# Side-chain replacements in a minibinder for an AbiEi domain protein

The target is an AbiEi antitoxin C-terminal domain-containing protein from Actinomycetota.

Target sequence: MPAATLLRAGERATSRSTFYRRANAGAYERIARGLYLPSDADAADWDWLEAAAKHPKATICLTSALAYYDLTDDIPQALDIAIPRGSRTPATEGAIAWHHFAADSFGLGRTTIAIPGSNMHIGIYSPERSIADAFRLRGSLGYELGRDALRRWLGQGGKPADLLEIASKLPRTRGPLLRTLEVMA

Starting binder sequence: DARERAVKLFLFRTRFAARKVDKRARKGASPEELEELAEKYAESLVEFLERVRREVDPELAEAFARAVLAGEVIKNEELLEKVKERLKEFLR

Predicted starting complex, target first:
């Protein structure tokens, strides 16, 4: 089965009232301004689709990545997506919070995953990179997110050496992580 | 638009919460563990609706609540039950 194809509002639209009537009758589901899916298309994570469509390096990060790995029970306020510093923040209507990460370390711990119900993929940071970022950004995220995620990750068999290796390649990250690990010992 | 953003955030949060409860169940969580998680998430979701009512649009917040009560938003039954319990107070 082919993946769902995104539709743009205004493509072949005959009138606004006709489009509205078809949408109200359930012919399309709107996933963002100008982006629709036919209602009979396979379901997909709409916020992941929008992020991937708007930037080729879009990468799930921070609370959203930690939740994906079951390292937090927090529900993210919005989908956390990293893009390289220097990129223009895409215009989005939806539940996406864009974060600019340093370009020279952007790929550190990055992999890709398939977006269910589509042919698209999106980036995601590893558990180790996501914990390290939570520590690096603790001033804005608070200190509990990274600490609690670290505790869970260790309970799942995470290896501190792998985490500290990642942290050594990021600014102001390894020291706070090491101190927290020492207190947990 | 603040209303459209609130719609997207509500749908995001409800789907995310339901998927987390489903995933925890597939990993073999006890009924008690699932109930506790569903209750935590229901509290968080209704707190979001209270913010929408207060800061965005009380009619939109009511529409969200009615859509949940109609079974249109949340597909995980444990989470749905807990949200419905809290929505009775929200709509009083």
């Amino acid at each position: 089965m082919p993946a769902a194809t995104l539709l743009r509002a205004g493509e072949r639209a005959t009138s606004r009232s006709t489009f509205y009537r078809r949408a109200n009758a359930g012919a399309y589901e709107r996933i963002a301004r100008g982006l629709y899916l036919p209602s009979d298309a396979d379901a997909a994570d709409w916020d992941w689709l929008e992020a991937a469509a708007k930037h080729p390096k879009a990468t799930i990060c921070l609370t959203s990545a930690l939740a994906y790995y079951d390292l937090t029970d927090d529900i993210p306020q919005a989908l956390d997506i990293a893009i390289p510093r220097g990129s223009r923040t895409p215009a989005t209507e939806g539940a996406i919070a864009w974060h600019h990460f340093a370009a020279d370390s952007f790929g550190l711990g990055r992999t890709t995953i398939a977006i269910p119900g589509s042919n698209m993929h999106i980036g995601i940071y590893s558990p180790e990179r996501s914990i390290a970022d939570a520590f690096r950004l603790r001033g804005s995220l608070g200190y509990e997110l990274g600490r609690d995620a670290l505790r869970r990750w260790l309970g799942q068999g995470g290896k501190p050496a792998d985490l500290l290796e990642i942290a050594s390649k990021l600014p102001r990250t390894r020291g706070p992580l090491l101190r927290t690990l020492e207190v947990m010992a | 638009d603040a209303r459209e953003r609130a719609v997207k955030l509500f749908l995001f949060r409800t789907r995310f919460a339901a998927r987390k409860v489903d995933k925890r169940a597939r990993k073999g969580a006890s009924p008690e563990e699932l109930e506790e998680l569903a209750e935590k998430y229901a509290e968080s979701l209704v707190e979001f609706l209270e913010r929408v009512r207060r800061e965005v649009d009380p009619e939109l917040a009511e529409a969200f609540a009615r859509a949940v009560l109609a079974g249109e938003v949340i597909k995980n039954e444990e989470l749905l039950e807990k949200v419905k319990e809290r929505l009775k107070e929200f709509l009083r």

All structures and outcomes here are computed predictions about the interface, not measurements.

## Design 1: E4K/R19Y

In the binder's helix 1, Glu4 has no steady partner, while Arg19 forms a salt bridge with target Asp45. Would E4K/R19Y make a poorer binder?

Prediction: No, about as good as before. Lys4 stays free and Tyr19 only grazes target Tyr68. New contacts, including a bridge from binder Lys40 to target Asp74, may offset the losses. The starting sequence remains the template, the best design so far.

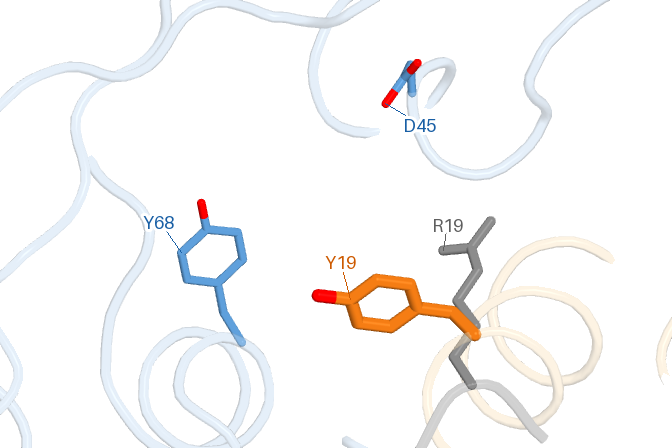
R19Y near target Asp45 and Tyr68, with the old side chain gray, the new one orange and target residues blue. Only one of the repeated predictions is pictured each time, with dashes for its possible hydrogen bonds; a bond that most other predictions lack is treated as absent in the text.

## Design 2: F12M/R13L

On helix 1, binder Phe12 nestles among target Asp47, Pro76, Gln77, Ala78, Leu79 and Ala95. Its neighbor Arg13 touches target Ile75 and hydrogen-bonds to Gln77. Is it true that F12M/R13L weakens binding?

Prediction: Yes, it does. Met12 keeps only target Ala78, and Leu13 scarcely reaches the target. Lost packing and the missing hydrogen bond could both contribute. The template stays.

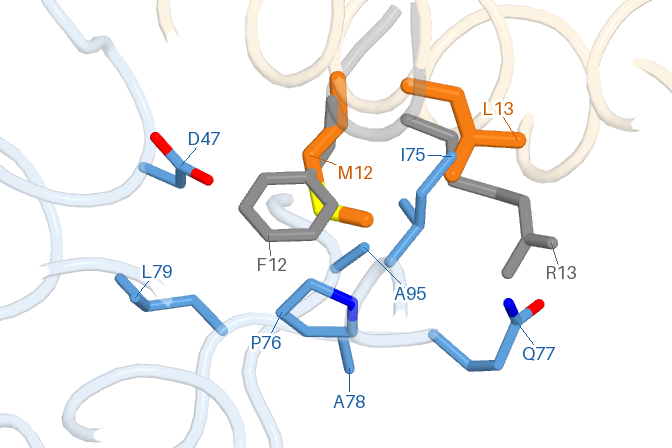
F12M/R13L with target Asp47, Ile75 through Leu79, and Ala95.

## Design 3: K40R

Binder Lys40, on helix 2, rests against target Asp73. What is the effect of K40R on binding?

Prediction: Negligible. Arg40 forms a salt bridge with target Asp73 but also lies near target Arg152, so attraction and repulsion may cancel. The replacement is not kept.

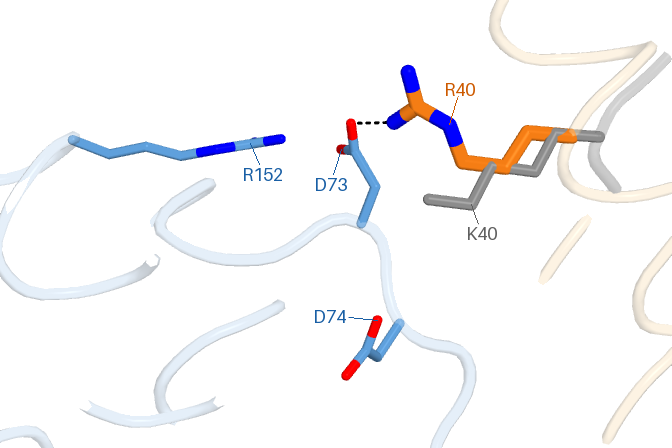
K40R with target Asp73, Asp74 and Arg152.

## Design 4: F16D/K40Y

Binder Phe16, on helix 1, lies against target Ala67, Ile75 and Pro76, while binder Lys40 touches target Asp73. How does F16D/K40Y change affinity?

Prediction: It probably lowers it sharply. Tyr40 hydrogen-bonds to target Asp74, but Asp16 makes little contact, and binder Lys20 loses its links to target Asp70, Thr72 and Asp73. A carboxylate facing nonpolar residues beside an acidic loop is a plausible cause, though neither replacement is tested alone. Both are dropped.

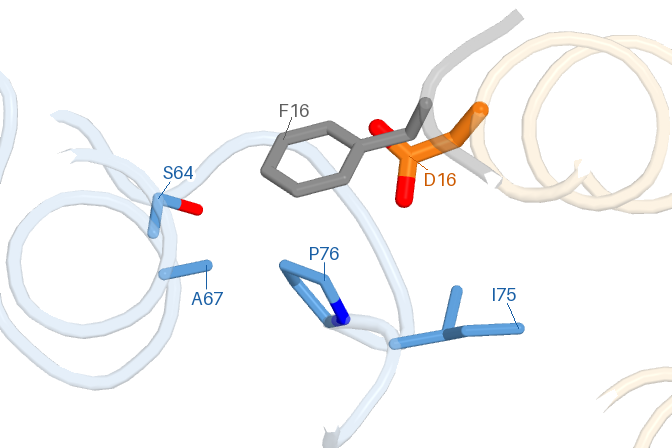
F16D with target Ser64, Ala67, Ile75 and Pro76.

## Design 5: F16V/K27I

Binder Phe16 covers that same nonpolar patch, and Lys27, farther along helix 1, pairs with target Asp70. Does F16V/K27I improve, impair or maintain binding?

Prediction: It likely maintains it. Val16 still meets target Ile75, Ile27 gives up the salt bridge, and binder Lys20 gains a hydrogen bond to the backbone of target Ala67. A smaller nonpolar residue seems adequate at position 16. The template is unchanged.

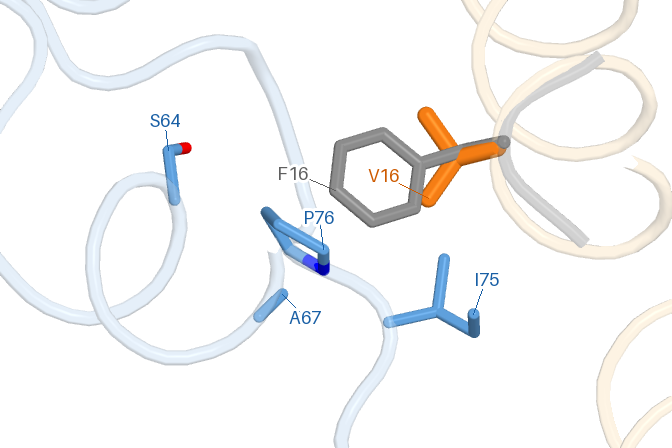
F16V with target Ser64, Ala67, Ile75 and Pro76.

## Design 6: R19K/Y41S

Binder Arg19 pairs with target Asp45. On helix 2, Tyr41 touches target Asp73 and Ile75 and hydrogen-bonds to the former's backbone. Should R19K/Y41S keep, gain or lose binding?

Prediction: It is likely to gain, and becomes the template. Lys19 keeps the salt bridge and touches target Ala44. Ser41 barely reaches target Ile75, but binder Ala17 and Leu45 now settle against that residue. Removing the bulky ring may allow a closer fit, although either replacement could be responsible.

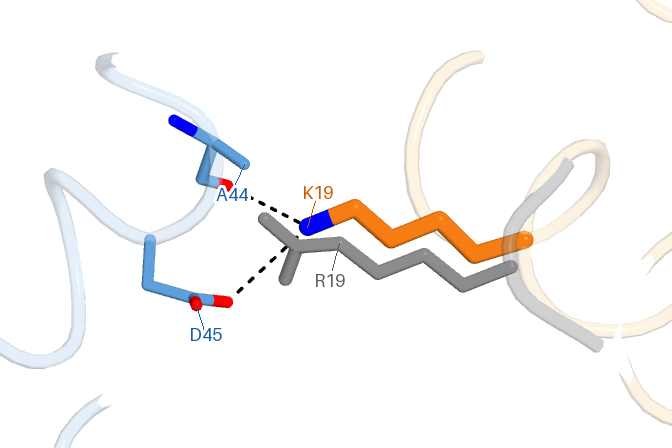
R19K with target Ala44 and Asp45.

## Design 7: F12N

In this template, binder Phe12 contacts target Pro76, Ala78, Leu79 and Ala95. Suppose F12N were present: would the binder be poorer?

Prediction: Yes, much poorer. No reliable bound arrangement emerges, so new contacts cannot be described. A small polar amide presumably cannot stand in for the ring on this nonpolar surface. Phe12 stays.

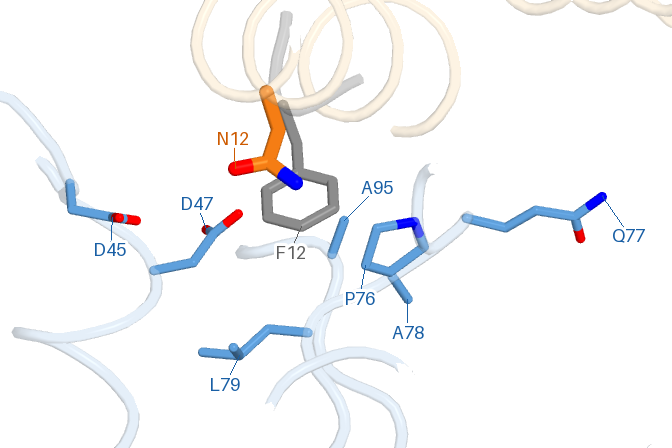
F12N with target Asp45, Asp47, Pro76 through Leu79, and Ala95.

## Design 8: R5E

Early in helix 1, binder Arg5 hydrogen-bonds to the backbone of target Gly94. A colleague thinks R5E binds more poorly than the template. Does it?

Prediction: No, binding is comparable. Glu5 finds no lasting partner and the binder shifts on the target, which suggests the hydrogen bond is dispensable. The template keeps Arg5.

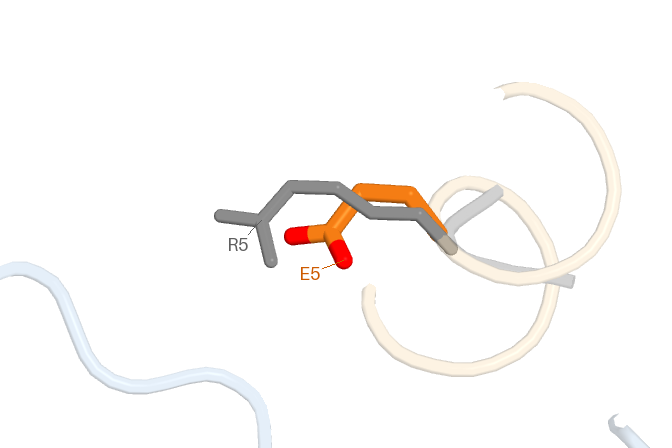
R5E, with the old binder laid onto the new pose and no target residue close enough to draw.

## Design 9: R5E/F12H

Binder Arg5 reaches target Gly94, and binder Phe12 occupies the patch around target Leu79. How would you sum up the effect of R5E/F12H?

Prediction: A steep decline. His12 hydrogen-bonds to target Asp47 and retains some packing, but the binder moves and its Arg51 loses a hydrogen bond to target Gln77. Since R5E alone changes little, the more polar ring at position 12 is the likely cause. Neither replacement is kept.

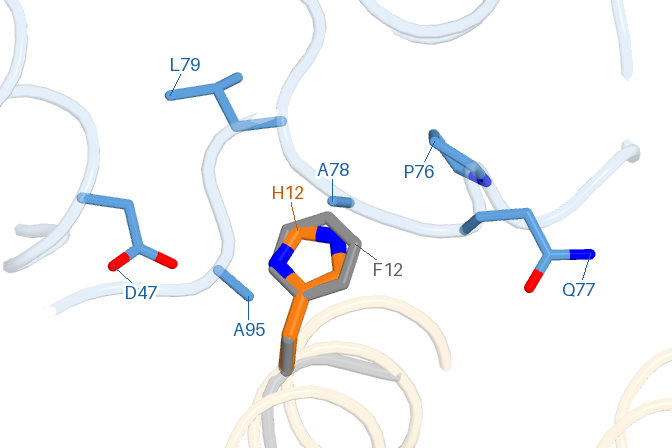
F12H, with the old binder laid onto the new pose, near target Asp47, Pro76 through Leu79, and Ala95.

## Design 10: R13Q/R15D

Binder Arg13 touches target Ile75 and hydrogen-bonds to Pro76 and Gln77. Also on helix 1, Arg15 touches target Ala44 and pairs with Asp47. What does R13Q/R15D do to affinity?

Prediction: It probably raises it, and both replacements enter the template. The binder repositions, with Gln13 lying against target Ile75 and Gln77 and bonding to the latter's backbone. Asp15 hydrogen-bonds to the backbone of target Ala44, despite the like charge of target Asp42 nearby. Shorter side chains may fit better, but the contacts do not clearly explain the gain.

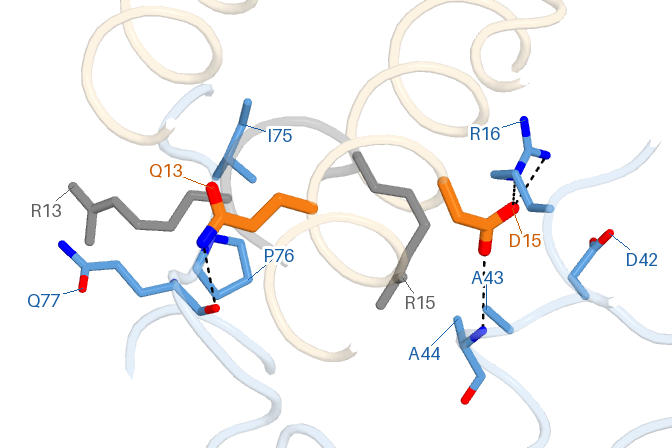
R13Q/R15D with target Arg16, Asp42 through Ala44, and Ile75 through Gln77.

## Design 11: Q13H/V73A

Binder Gln13 contacts target Ile75 and Gln77, while Val73, in a binder loop, has no steady partner. Would you estimate that Q13H/V73A improves, impairs or maintains binding?

Prediction: It likely impairs it. His13 touches target Ile75 but loses the backbone hydrogen bond, and binder Ala17 and Leu45 leave Ile75 as the pose changes. Ala73 stays free, so position 13 is the likelier cause, though it is not isolated. The template stands.

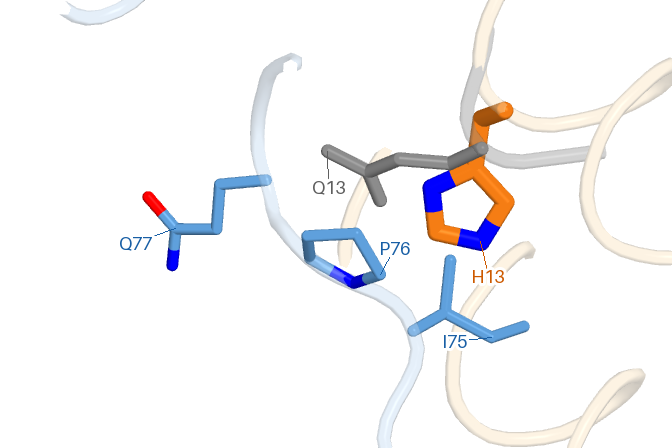
Q13H with target Ile75, Pro76 and Gln77.

## Design 12: F12S

Binder Phe12 sits against target Pro76 through Leu79 and Ala95. Is F12S expected to keep, gain or lose binding?

Prediction: It is likely to lose binding. Ser12 hydrogen-bonds to target Asp47, and the shifted binder gains contacts, including a salt bridge from its Glu72 to target Arg22. These apparently cannot repay the lost ring packing, so Phe12 is retained.

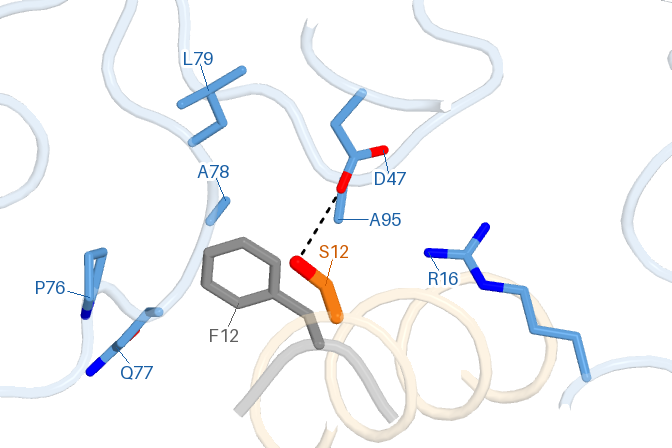
F12S with target Arg16, Asp47, Pro76 through Leu79, and Ala95.

## Design 13: K20Q

On helix 1, binder Lys20 hydrogen-bonds to the backbone of target Thr72. Would K20Q make a poorer binder?

Prediction: No, a better one, which becomes the template. Gln20 rests on target Ala67 and hydrogen-bonds to its backbone. Binder Lys23 also bonds to that backbone, and binder Arg24 gains a salt bridge with target Asp70. The neutral amide may let its charged neighbors settle more favorably.

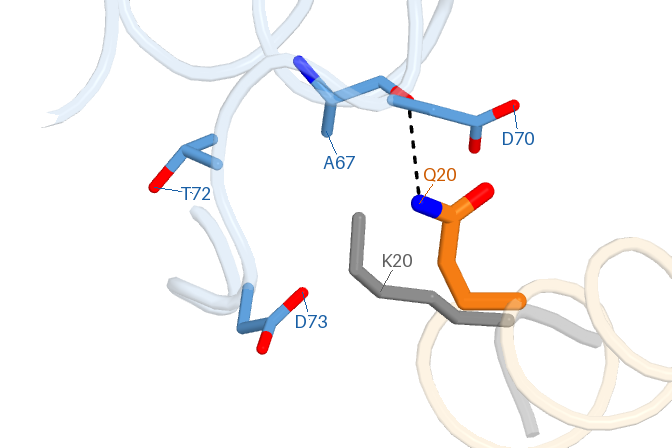
K20Q with target Ala67, Asp70, Thr72 and Asp73.

## Design 14: E72D

Glu72, in a binder loop, only brushes target Arg12. Is it true that E72D binds more poorly than the template?

Prediction: No, binding is comparable. The pose changes and the shorter Asp72 makes no steady contact, suggesting that the original touch contributes little. The template keeps Glu72.

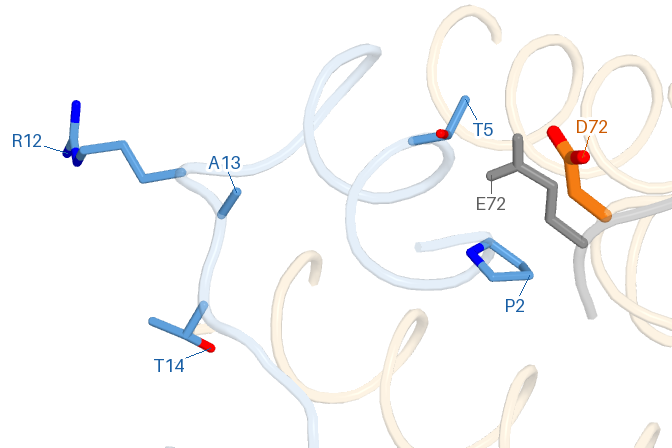
E72D with target Pro2, Thr5, and Arg12 through Thr14.

## Design 15: Q13Y/E72D

Binder Gln13 lies against target Ile75 and Gln77 and bonds to the latter's backbone, while binder Glu72 grazes target Arg12. In brief, what is the consequence of Q13Y/E72D?

Prediction: A large decline. Tyr13 touches target Ile75 but lacks the hydrogen bond. The binder shifts, its Leu11 leaving target Phe19 and its Ala17 and Leu45 leaving target Ile75. E72D alone changes little, which points to the bulky tyrosine disturbing the fit. Neither replacement is kept.

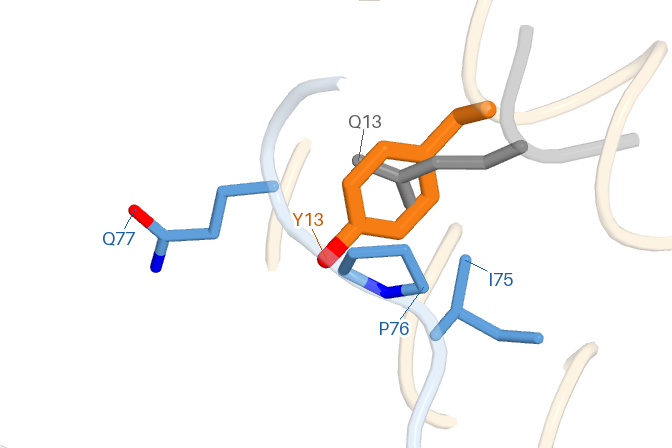
Q13Y with target Ile75, Pro76 and Gln77.

## The best design

The best design carries R13Q/R15D/R19K/K20Q/Y41S. It is predicted to bind far better than the starting sequence, with a confidently modelled interface.

Final binder sequence: DARERAVKLFLFQTDFAAKQVDKRARKGASPEELEELAEKSAESLVEFLERVRREVDPELAEAFARAVLAGEVIKNEELLEKVKERLKEFLR

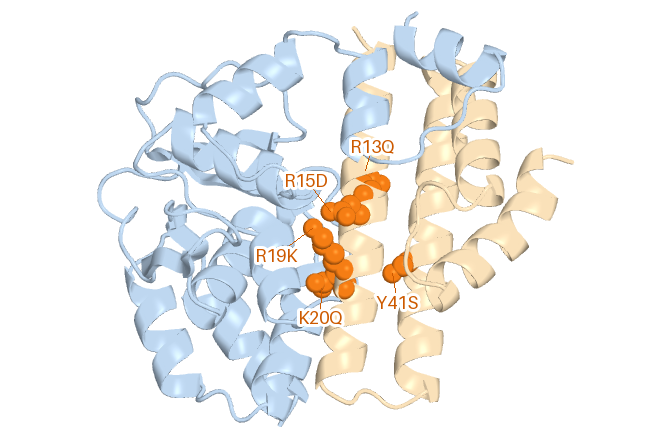
The final complex, with the target pale blue, the binder pale orange and side chains that differ from the start as orange spheres.

## What this target wants from a binder

The predictions favor an interface carried mainly by binder helix 1, with Phe12 on the nonpolar patch formed by target Pro76, Ala78, Leu79 and Ala95. Binder position 16 appears to need a nonpolar side chain, either phenylalanine or valine. Glutamine suits binder positions 13 and 20, where it bonds to the target backbone. Packing of binder Ala17 and Leu45 against target Ile75, which arrives with R19K/Y41S, also accompanies better designs.

Around this core, binder Lys19, Lys23, Arg24, Lys27 and Lys40 pair with target aspartates. Positive charge is not wanted everywhere, however, since the best design sheds it at positions 13, 15 and 20.

The predictions argue against polar residues at binder position 12 and aromatic rings at 13, especially tyrosine. With less certainty, they also disfavor a negative charge at 16.